How can a small helical protein grip a surface made mostly of short side chains? The site on major type 1 subunit fimbrin (pilin) from an unclassified Herbaspirillum consists largely of loops rich in alanine, serine and threonine. These offer modest nonpolar patches and polar groups that cost energy to take out of water. All structures and binding outcomes here come from a predictive model, not from experiment.

The target: MKKTIIASLFAIAISPTLAQAADGTLSFTGNVTSTTCTLTSGTNGTQTVAMPAVNVASLGRANEVAGLTTFNVTLGNCGSTARLVRLDFGDAGSTVDPTTGRLINTARTNSNVQIALLDGHTATTPMRLGTPAAQTSAVTTASGGASIPLAAQYVATGGAATAGAVASSIQFTIAYP

The starting binder: DDDEDDEVEKVYAEYLKKEYGLPEAGQKVFAKELKKRLAKAKSKKEKIEAAGKMLEVQKRLQKKYGLKKKKKKQ

Predicted complex (target, then binder):
């Protein structure tokens, strides 16, 4: 059942064609629009977030955090009518650690580093990615676009972090509450 | 477009009332801040950014009133 289809309710015009078999007619008219936002903060559907280098000493014990990086996911082509939008990260694929709900470092093994995603620039509690699907807070569109504020940070996981590359990724869809 | 700005304010305020139960005092604070930011915006990009940054104001009001997201009703 589609939760977000509200286009139009009813036409008032009633034009019965057979009277003897029915006591009346209800006539419905409406509109289903295909206006959907597109990602504008990336290239070819992909947005890269560059996180700063941090010293391994800042991640020297499990659960220490460092490298907080704010960013926005911007959307365009959302149509002229204001609406609420959010990102939905779905069941999240192999890049999410189901125990922590964080992004796994895919650049190397045994890094003891994961990436936490945070809902907003000032959030202090990370999102738990995975199942059930995580969603950002909703924002409204304005002038046919939207800006969804997010943040990412490194998290020492399983012990002291080791020096080296960190990379990860996650897919999302645009949801309309 | 001033009609567009009013529509954005209405949509956001109705969402916060229904989704979080934001009391009228908080709705007025949110609406005043949103109106100020949208009026200050000089381009479509600035209006988009202003609407997105209202998430920080929303979260501050949620904390102030002890609000949390309501369960979805069907």
């Amino acid at each position: 059942m589609k939760k977000t289809i509200i286009a139009s309710l009813f036409a008032i015009a009633i034009s019965p064609t057979l009277a003897q078999a029915a006591d009346g007619t209800l006539s419905f008219t409406g509109n289903v629009t295909s206006t959907t936002c597109t990602l504008t903060s990336g290239t070819n559907g992909t947005q890269t977030v560059a996180m700063p280098a941090v010293n391994v000493a800042s991640l020297g014990r499990a659960n220490e955090v460092a490298g907080l990086t704010t960013f926005n996911v911007t959307l365009g082509n959302c149509g002229s009518t204001a609406r609420l939008v959010r990102l939905d990260f779905g069941d999240a694929g192999s890049t999410v650690d189901p125990t922590t709900g964080r992004l796994i470092n895919t650049a190397r093994t045994n890094s003891n580093v994961q990436i936490a995603l945070l809902d907003g620039h000032t959030a202090t509690t990370p999102m738990r990615l995975g199942t059930p699907a995580a969603q950002t807070s909703a924002v409204t569109t304005a002038s046919g676009g939207a800006s969804i504020p997010l943040a990412a940070q490194y998290v020492a996981t399983g012990g002291a972090a080791t020096a080296g590359a960190v990379a990860s990724s996650i897919q999302f869809t645009i949801a309309y509450p | 477009d001033d009609d567009e700005d009013d529509e954005v304010e209405k949509v956001y305020a109705e969402y916060l009332k229904k989704e979080y139960g934001l009391p009228e005092a908080g709705q007025k604070v949110f609406a005043k801040e949103l109106k100020k930011r949208l009026a200050k915006a000089k381009s479509k990009k600035e209006k988009i950014e202003a609407a997105g940054k209202m998430l920080e104001v929303q979260k501050r009001l949620q904390k102030k009133y002890g609000l949390k997201k309501k369960k979805k009703k069907q």

Substitutions always refer to the binder. Each mutant is compared with the parent sequence, the best design so far, and its substitutions are kept only if it replaces that parent.

## Along helix 1

What happens with E7P, V8R and Y12I together? Binder E7 rests against target A82, V8 against target T140 and A142, and Y12 against T140. The combination is computed to be highly unfavorable, with no reliable placement of the binder. Proline may disturb the helix and arginine may crowd a small patch, but their effects cannot be separated.

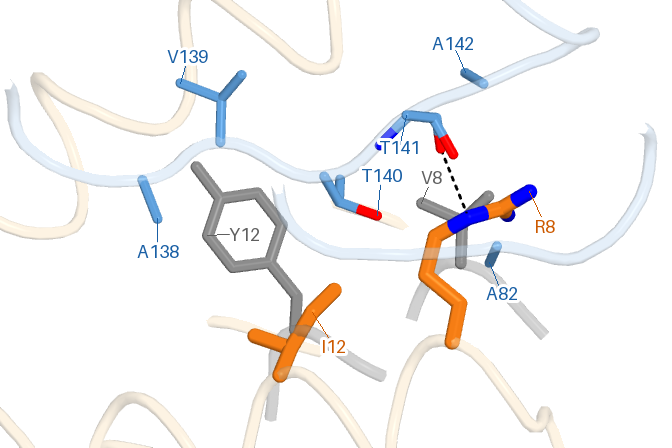
V8R and Y12I near target A82, T140 and A142, with old side chains gray, new ones orange and target residues blue. In every panel, a dashed line is a polar contact in that particular model; the discussion ignores those that don't recur across predictions.

## Lysine at 12

What does Y12K do alone, replacing the ring that lies on target T140? The calculation strongly disfavors it and finds no dependable pose. A flexible, charged chain is probably a poor replacement for a broad ring covering threonine's methyl group.

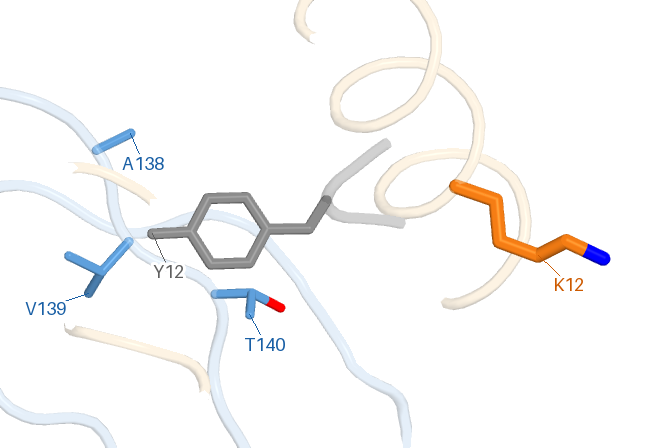
Y12K laid onto the parent's pose beside target A138, V139 and T140.

## A charge in the tail

Does K72Q matter, given that binder K72 has no lasting contact with the target? The score is essentially unchanged. Glutamine finds no steady partner either, and the parent stays.

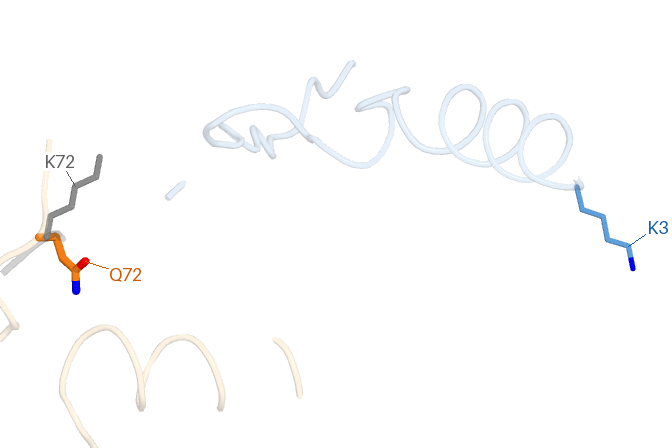
K72Q with target K3.

## Side-chain size

How do Y15M, I48Y and G52A fare? Binder Y15 lies against target L84 and A138 and hydrogen-bonds to R86. I48 covers target G145, A146 and S147, while G52 grazes V139, S147 and P149. This mutant is far inferior by the score and has no credible pose. Losing a ring on helix 1 or adding bulk on helix 3 could each be responsible.

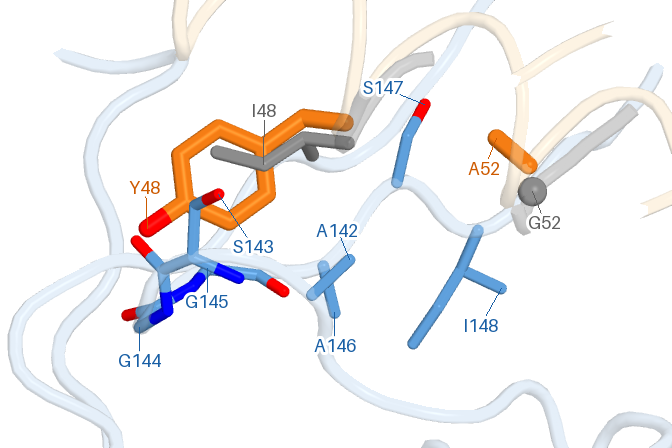
I48Y and G52A laid onto the parent's pose near target G145, A146 and S147.

## Shifting the charge

What about E7D, K44E and K72L? Binder E7 touches target A82, K44 leans on target S143, and K72 has no regular partner. The set is computed to be very unfavorable, leaving the binder's position uncertain. Aspartate's weaker helix preference or the charge reversal at 44 might contribute.

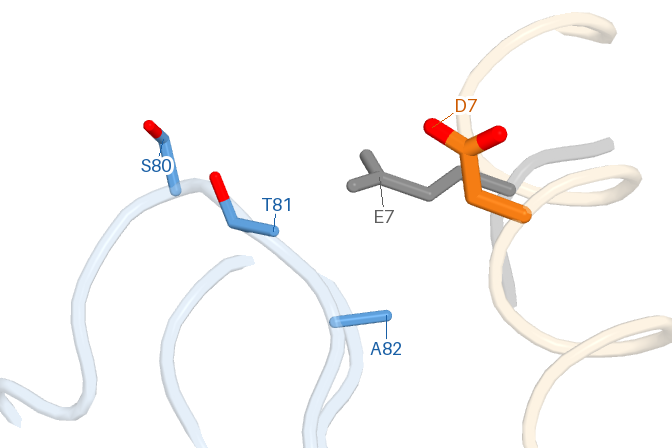
E7D near target S80, T81 and A82.

## Three lysines

What follows from K45E, K59H and K71P? Binder K45 and K71 make no persistent contact, but K59 packs against target D119, forms a salt bridge with it and hydrogen-bonds to its backbone. The mutant is favored by the calculation, and all three substitutions enter the parent sequence.

H59 only brushes D119 and its surroundings, while E45 and P71 remain unengaged. Binder Y15 trades its hydrogen bond with target R86 for one to the A138 backbone, binder E19 forms a salt bridge with R86, and binder V8 gains target A82. The binder may be settling differently, though no single substitution can take the credit.

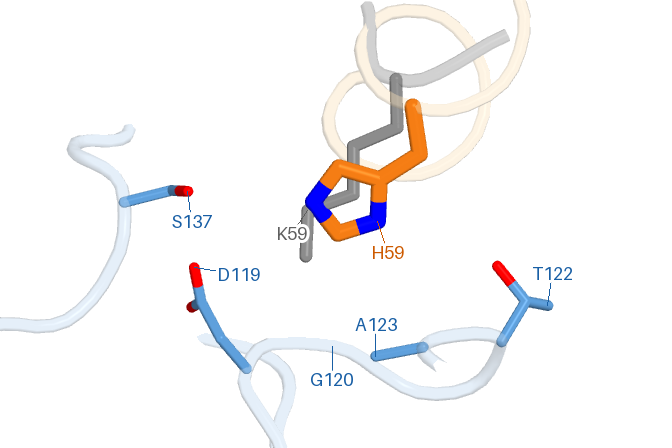
K59H among target D119, G120, T122, A123 and S137.

## Threonine at 48

How does I48T affect the contact with target G145, A146 and S147? It is inferior by the score. Threonine hydrogen-bonds to the backbone of target A142 but no longer packs on S147, and binder V8 loses target A82. The new bond apparently does not repay the lost nonpolar coverage.

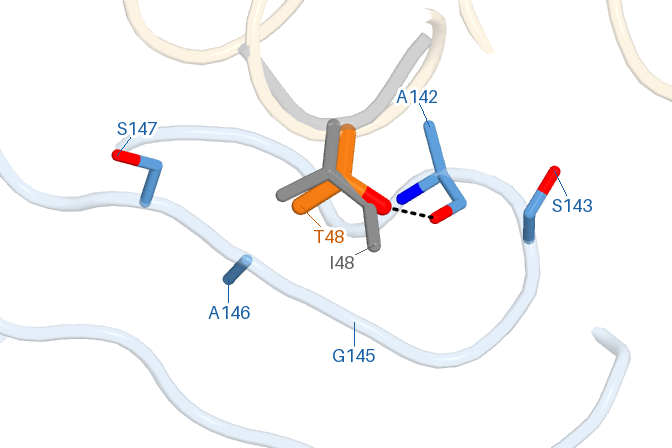
I48T near target A142, G145, A146 and S147.

## Positions 8, 20 and 59

What do V8T, Y20A and H59R do? Binder V8 sits against target A82 and T140, Y20 hydrogen-bonds to target S137, and H59 skims the D119 region. They are heavily disfavored by the calculation, which cannot place the binder with confidence. A more polar position 8 or the missing tyrosine could explain this, and arginine's own effect is unknown.

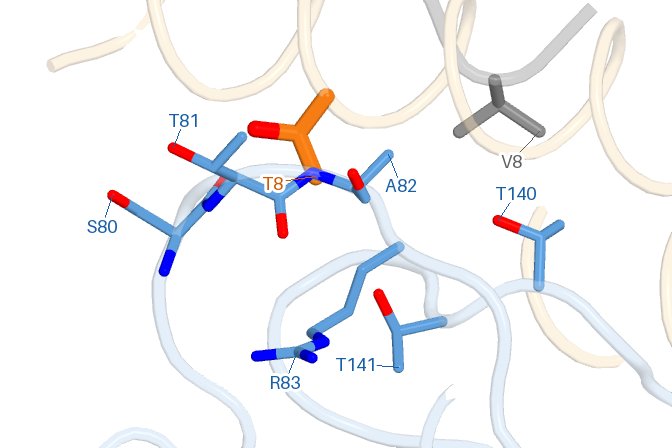
V8T laid onto the parent's pose near target A82, R83 and T140.

## Two methionines and an aspartate

Where do Y12M, E19D and E56M lead? Binder Y12 contacts target T140, E19 pairs with target R86, and E56 rests on target T122. The result is computed to be sharply unfavorable, without a trustworthy pose. Methionine lacks the flat ring, and aspartate may be too short to reach R86, but neither is tested alone.

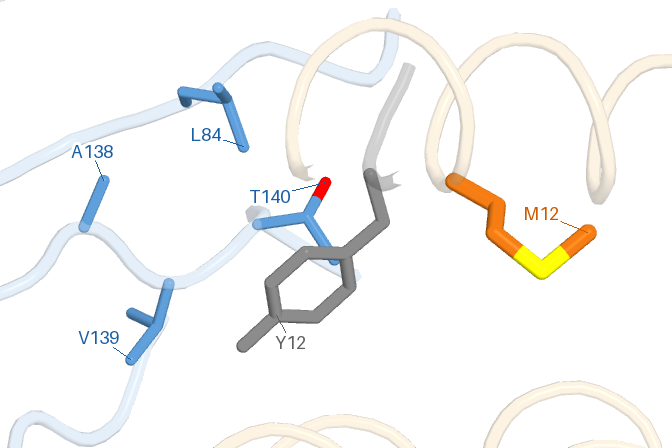
Y12M laid onto the parent's pose near target L84, A138 and T140.

## Charges around an arginine

What is the effect of E7H, E19A and K69I? Binder E7 now just grazes target T81, E19 bridges to target R86, and K69 holds a like charge near that arginine. By the score this mutant is much inferior, and no convincing pose emerges. Any relief from removing the repulsion may be outweighed by losing the salt bridge.

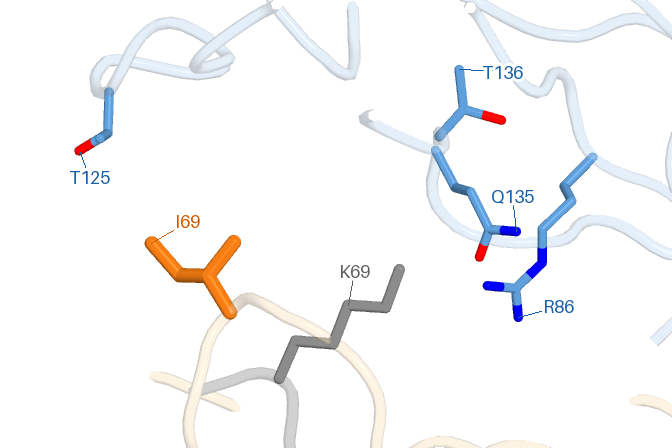
K69I near target R86, Q135 and T136.

## Valine at 55

What does L55V change, where leucine meets target S137 and P149? It is computed to be favorable and joins the parent sequence. Valine keeps both contacts. Meanwhile, binder Y12 gains a hydrogen bond to the target A138 backbone, binder L34 reaches target T140, and binder I48 reaches target A142. A compact nonpolar side chain plausibly lets the helices sit closer.

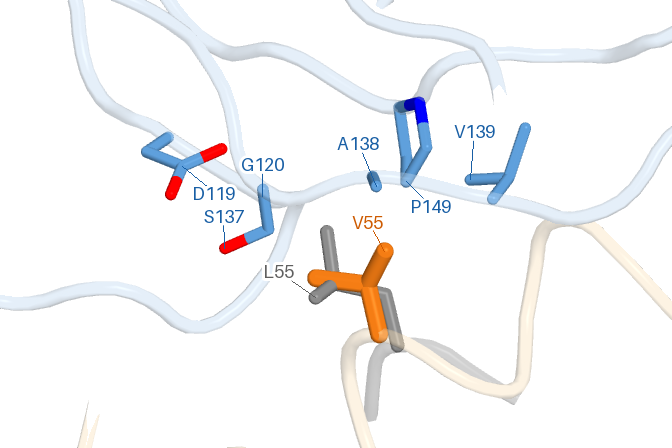
L55V near target S137, V139 and P149.

## Positions 44, 55 and 72

How do K44Q, V55M and K72Y compare? Binder K44 touches target S143, V55 meets target S137 and P149, and K72 now hydrogen-bonds to target Q135. The calculation disfavors the trio.

Q44 adds a hydrogen bond to the S143 backbone, M55 extends to target D119 and V139, and Y72 lies on target P132 and Q135. Yet binder L34 loses target T140, and binder E56 loses target T122. The longer methionine may prop the surfaces apart, although it does not act alone.

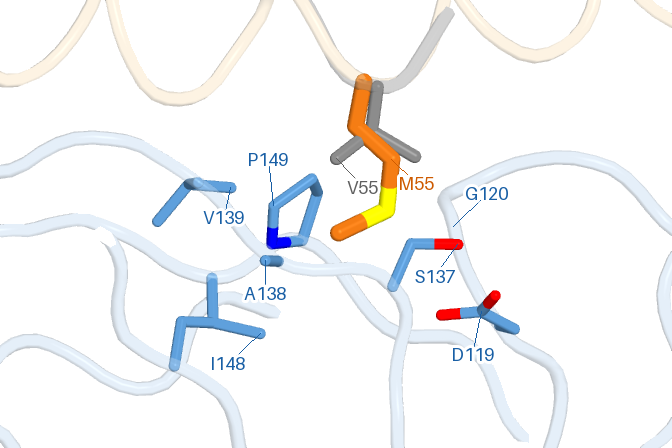
V55M near target D119, S137, V139 and P149.

## Leucine in the tail

Does K70L register, when binder K70 has no stable target contact? The calculation is largely indifferent, so the parent stands. Leucine also stays unengaged, and binder L34 loses target T140 for no evident reason.

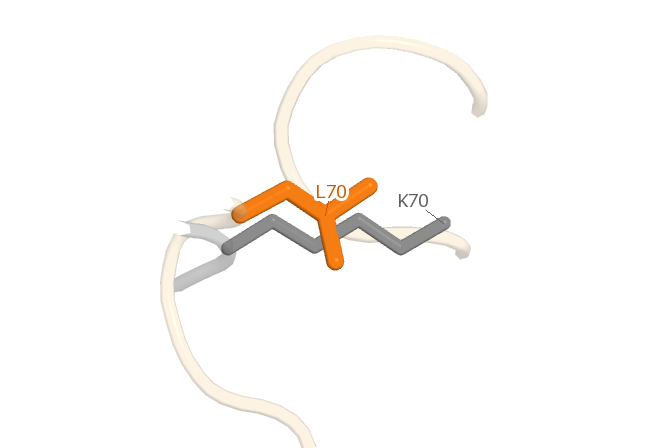
K70L, with no target residue close enough to be drawn.

## Three larger nonpolar surfaces

What comes of Y12L, K44Y and H59I? Binder Y12 now covers target L84 and T140 and hydrogen-bonds to the A138 backbone. K44 touches target S143, while H59 rests on target D119 and hydrogen-bonds to S137. The mutant is strongly disfavored by the calculation, and its pose is unresolved. Leucine and isoleucine cannot make those side-chain hydrogen bonds, which may be part of the cost.

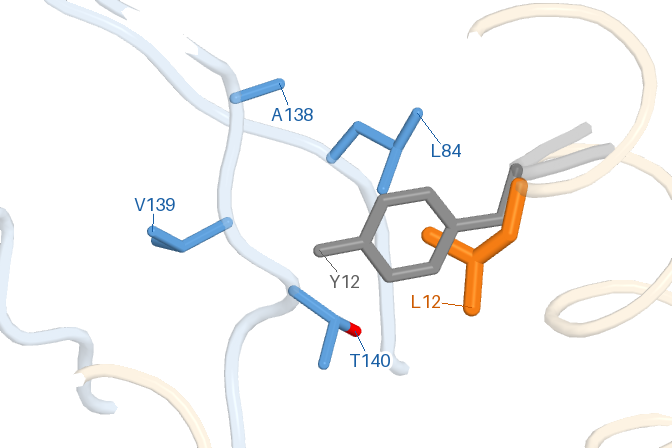
Y12L laid onto the parent's pose near target L84, A138 and T140.

## Positions 15, 52 and 55

What happens with Y15I, G52A and V55S? Binder Y15 covers target L84 and A138 and hydrogen-bonds to the latter's backbone. G52 lightly touches target V139, S147 and P149, and V55 meets S137 and P149. The mutant is far inferior by the score.

I15 contacts target P177 instead, A52 meets S147, and S55 scarcely reaches valine's partners. Binder E4 gains target T81 and binder V8 gains target R83 and L84, but binder Y12 leaves T140 and binder H59 loses its bond to S137. The binder seems to shift once the ring and the nonpolar contact at 55 are gone.

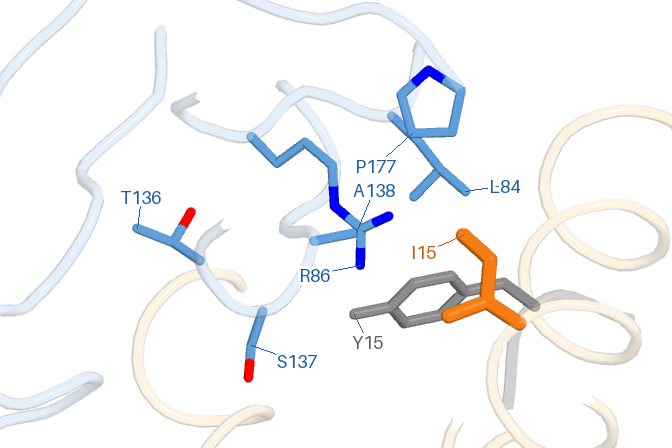
Y15I near target L84, A138 and P177.

## What this target wants

The best design overall comes from the L55V mutant and carries K45E, L55V, K59H and K71P. It is far superior to the start by the score, with a confidently predicted interface.

Its sequence: DDDEDDEVEKVYAEYLKKEYGLPEAGQKVFAKELKKRLAKAKSKEEKIEAAGKMVEVQHRLQKKYGLKKKPKKQ

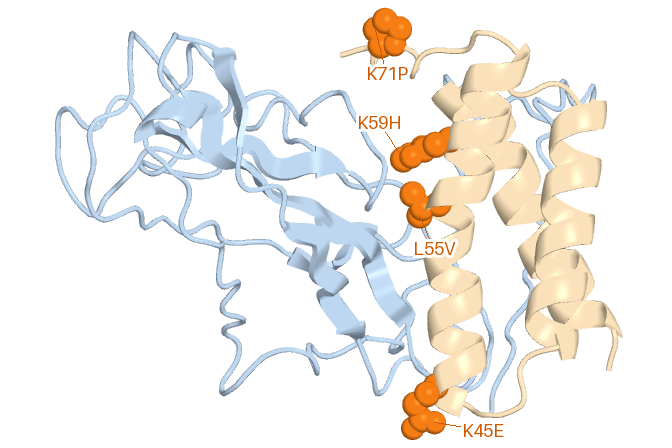
The final complex, with the target pale blue, the binder pale orange and side chains that differ from the start as orange spheres.

The predictions favor tyrosines at binder positions 12 and 15, whose rings cover target L84, A138 and T140 while both residues hydrogen-bond to the A138 backbone. Every mutant lacking either fares far worse, though only Y12K isolates the effect. On helix 3, they favor nonpolar I48 over target A142 and G145 to S147, and compact V55 against target S137 and P149.

Polar support comes from binder E19 with target R86 and binder H59 with target S137, neither tested alone. Single substitutions at binder positions 70 and 72 make little difference. The predictions argue against lysine at 12 and threonine at 48 and, less certainly, against added bulk at 48, 52 or 55 and serine at 55.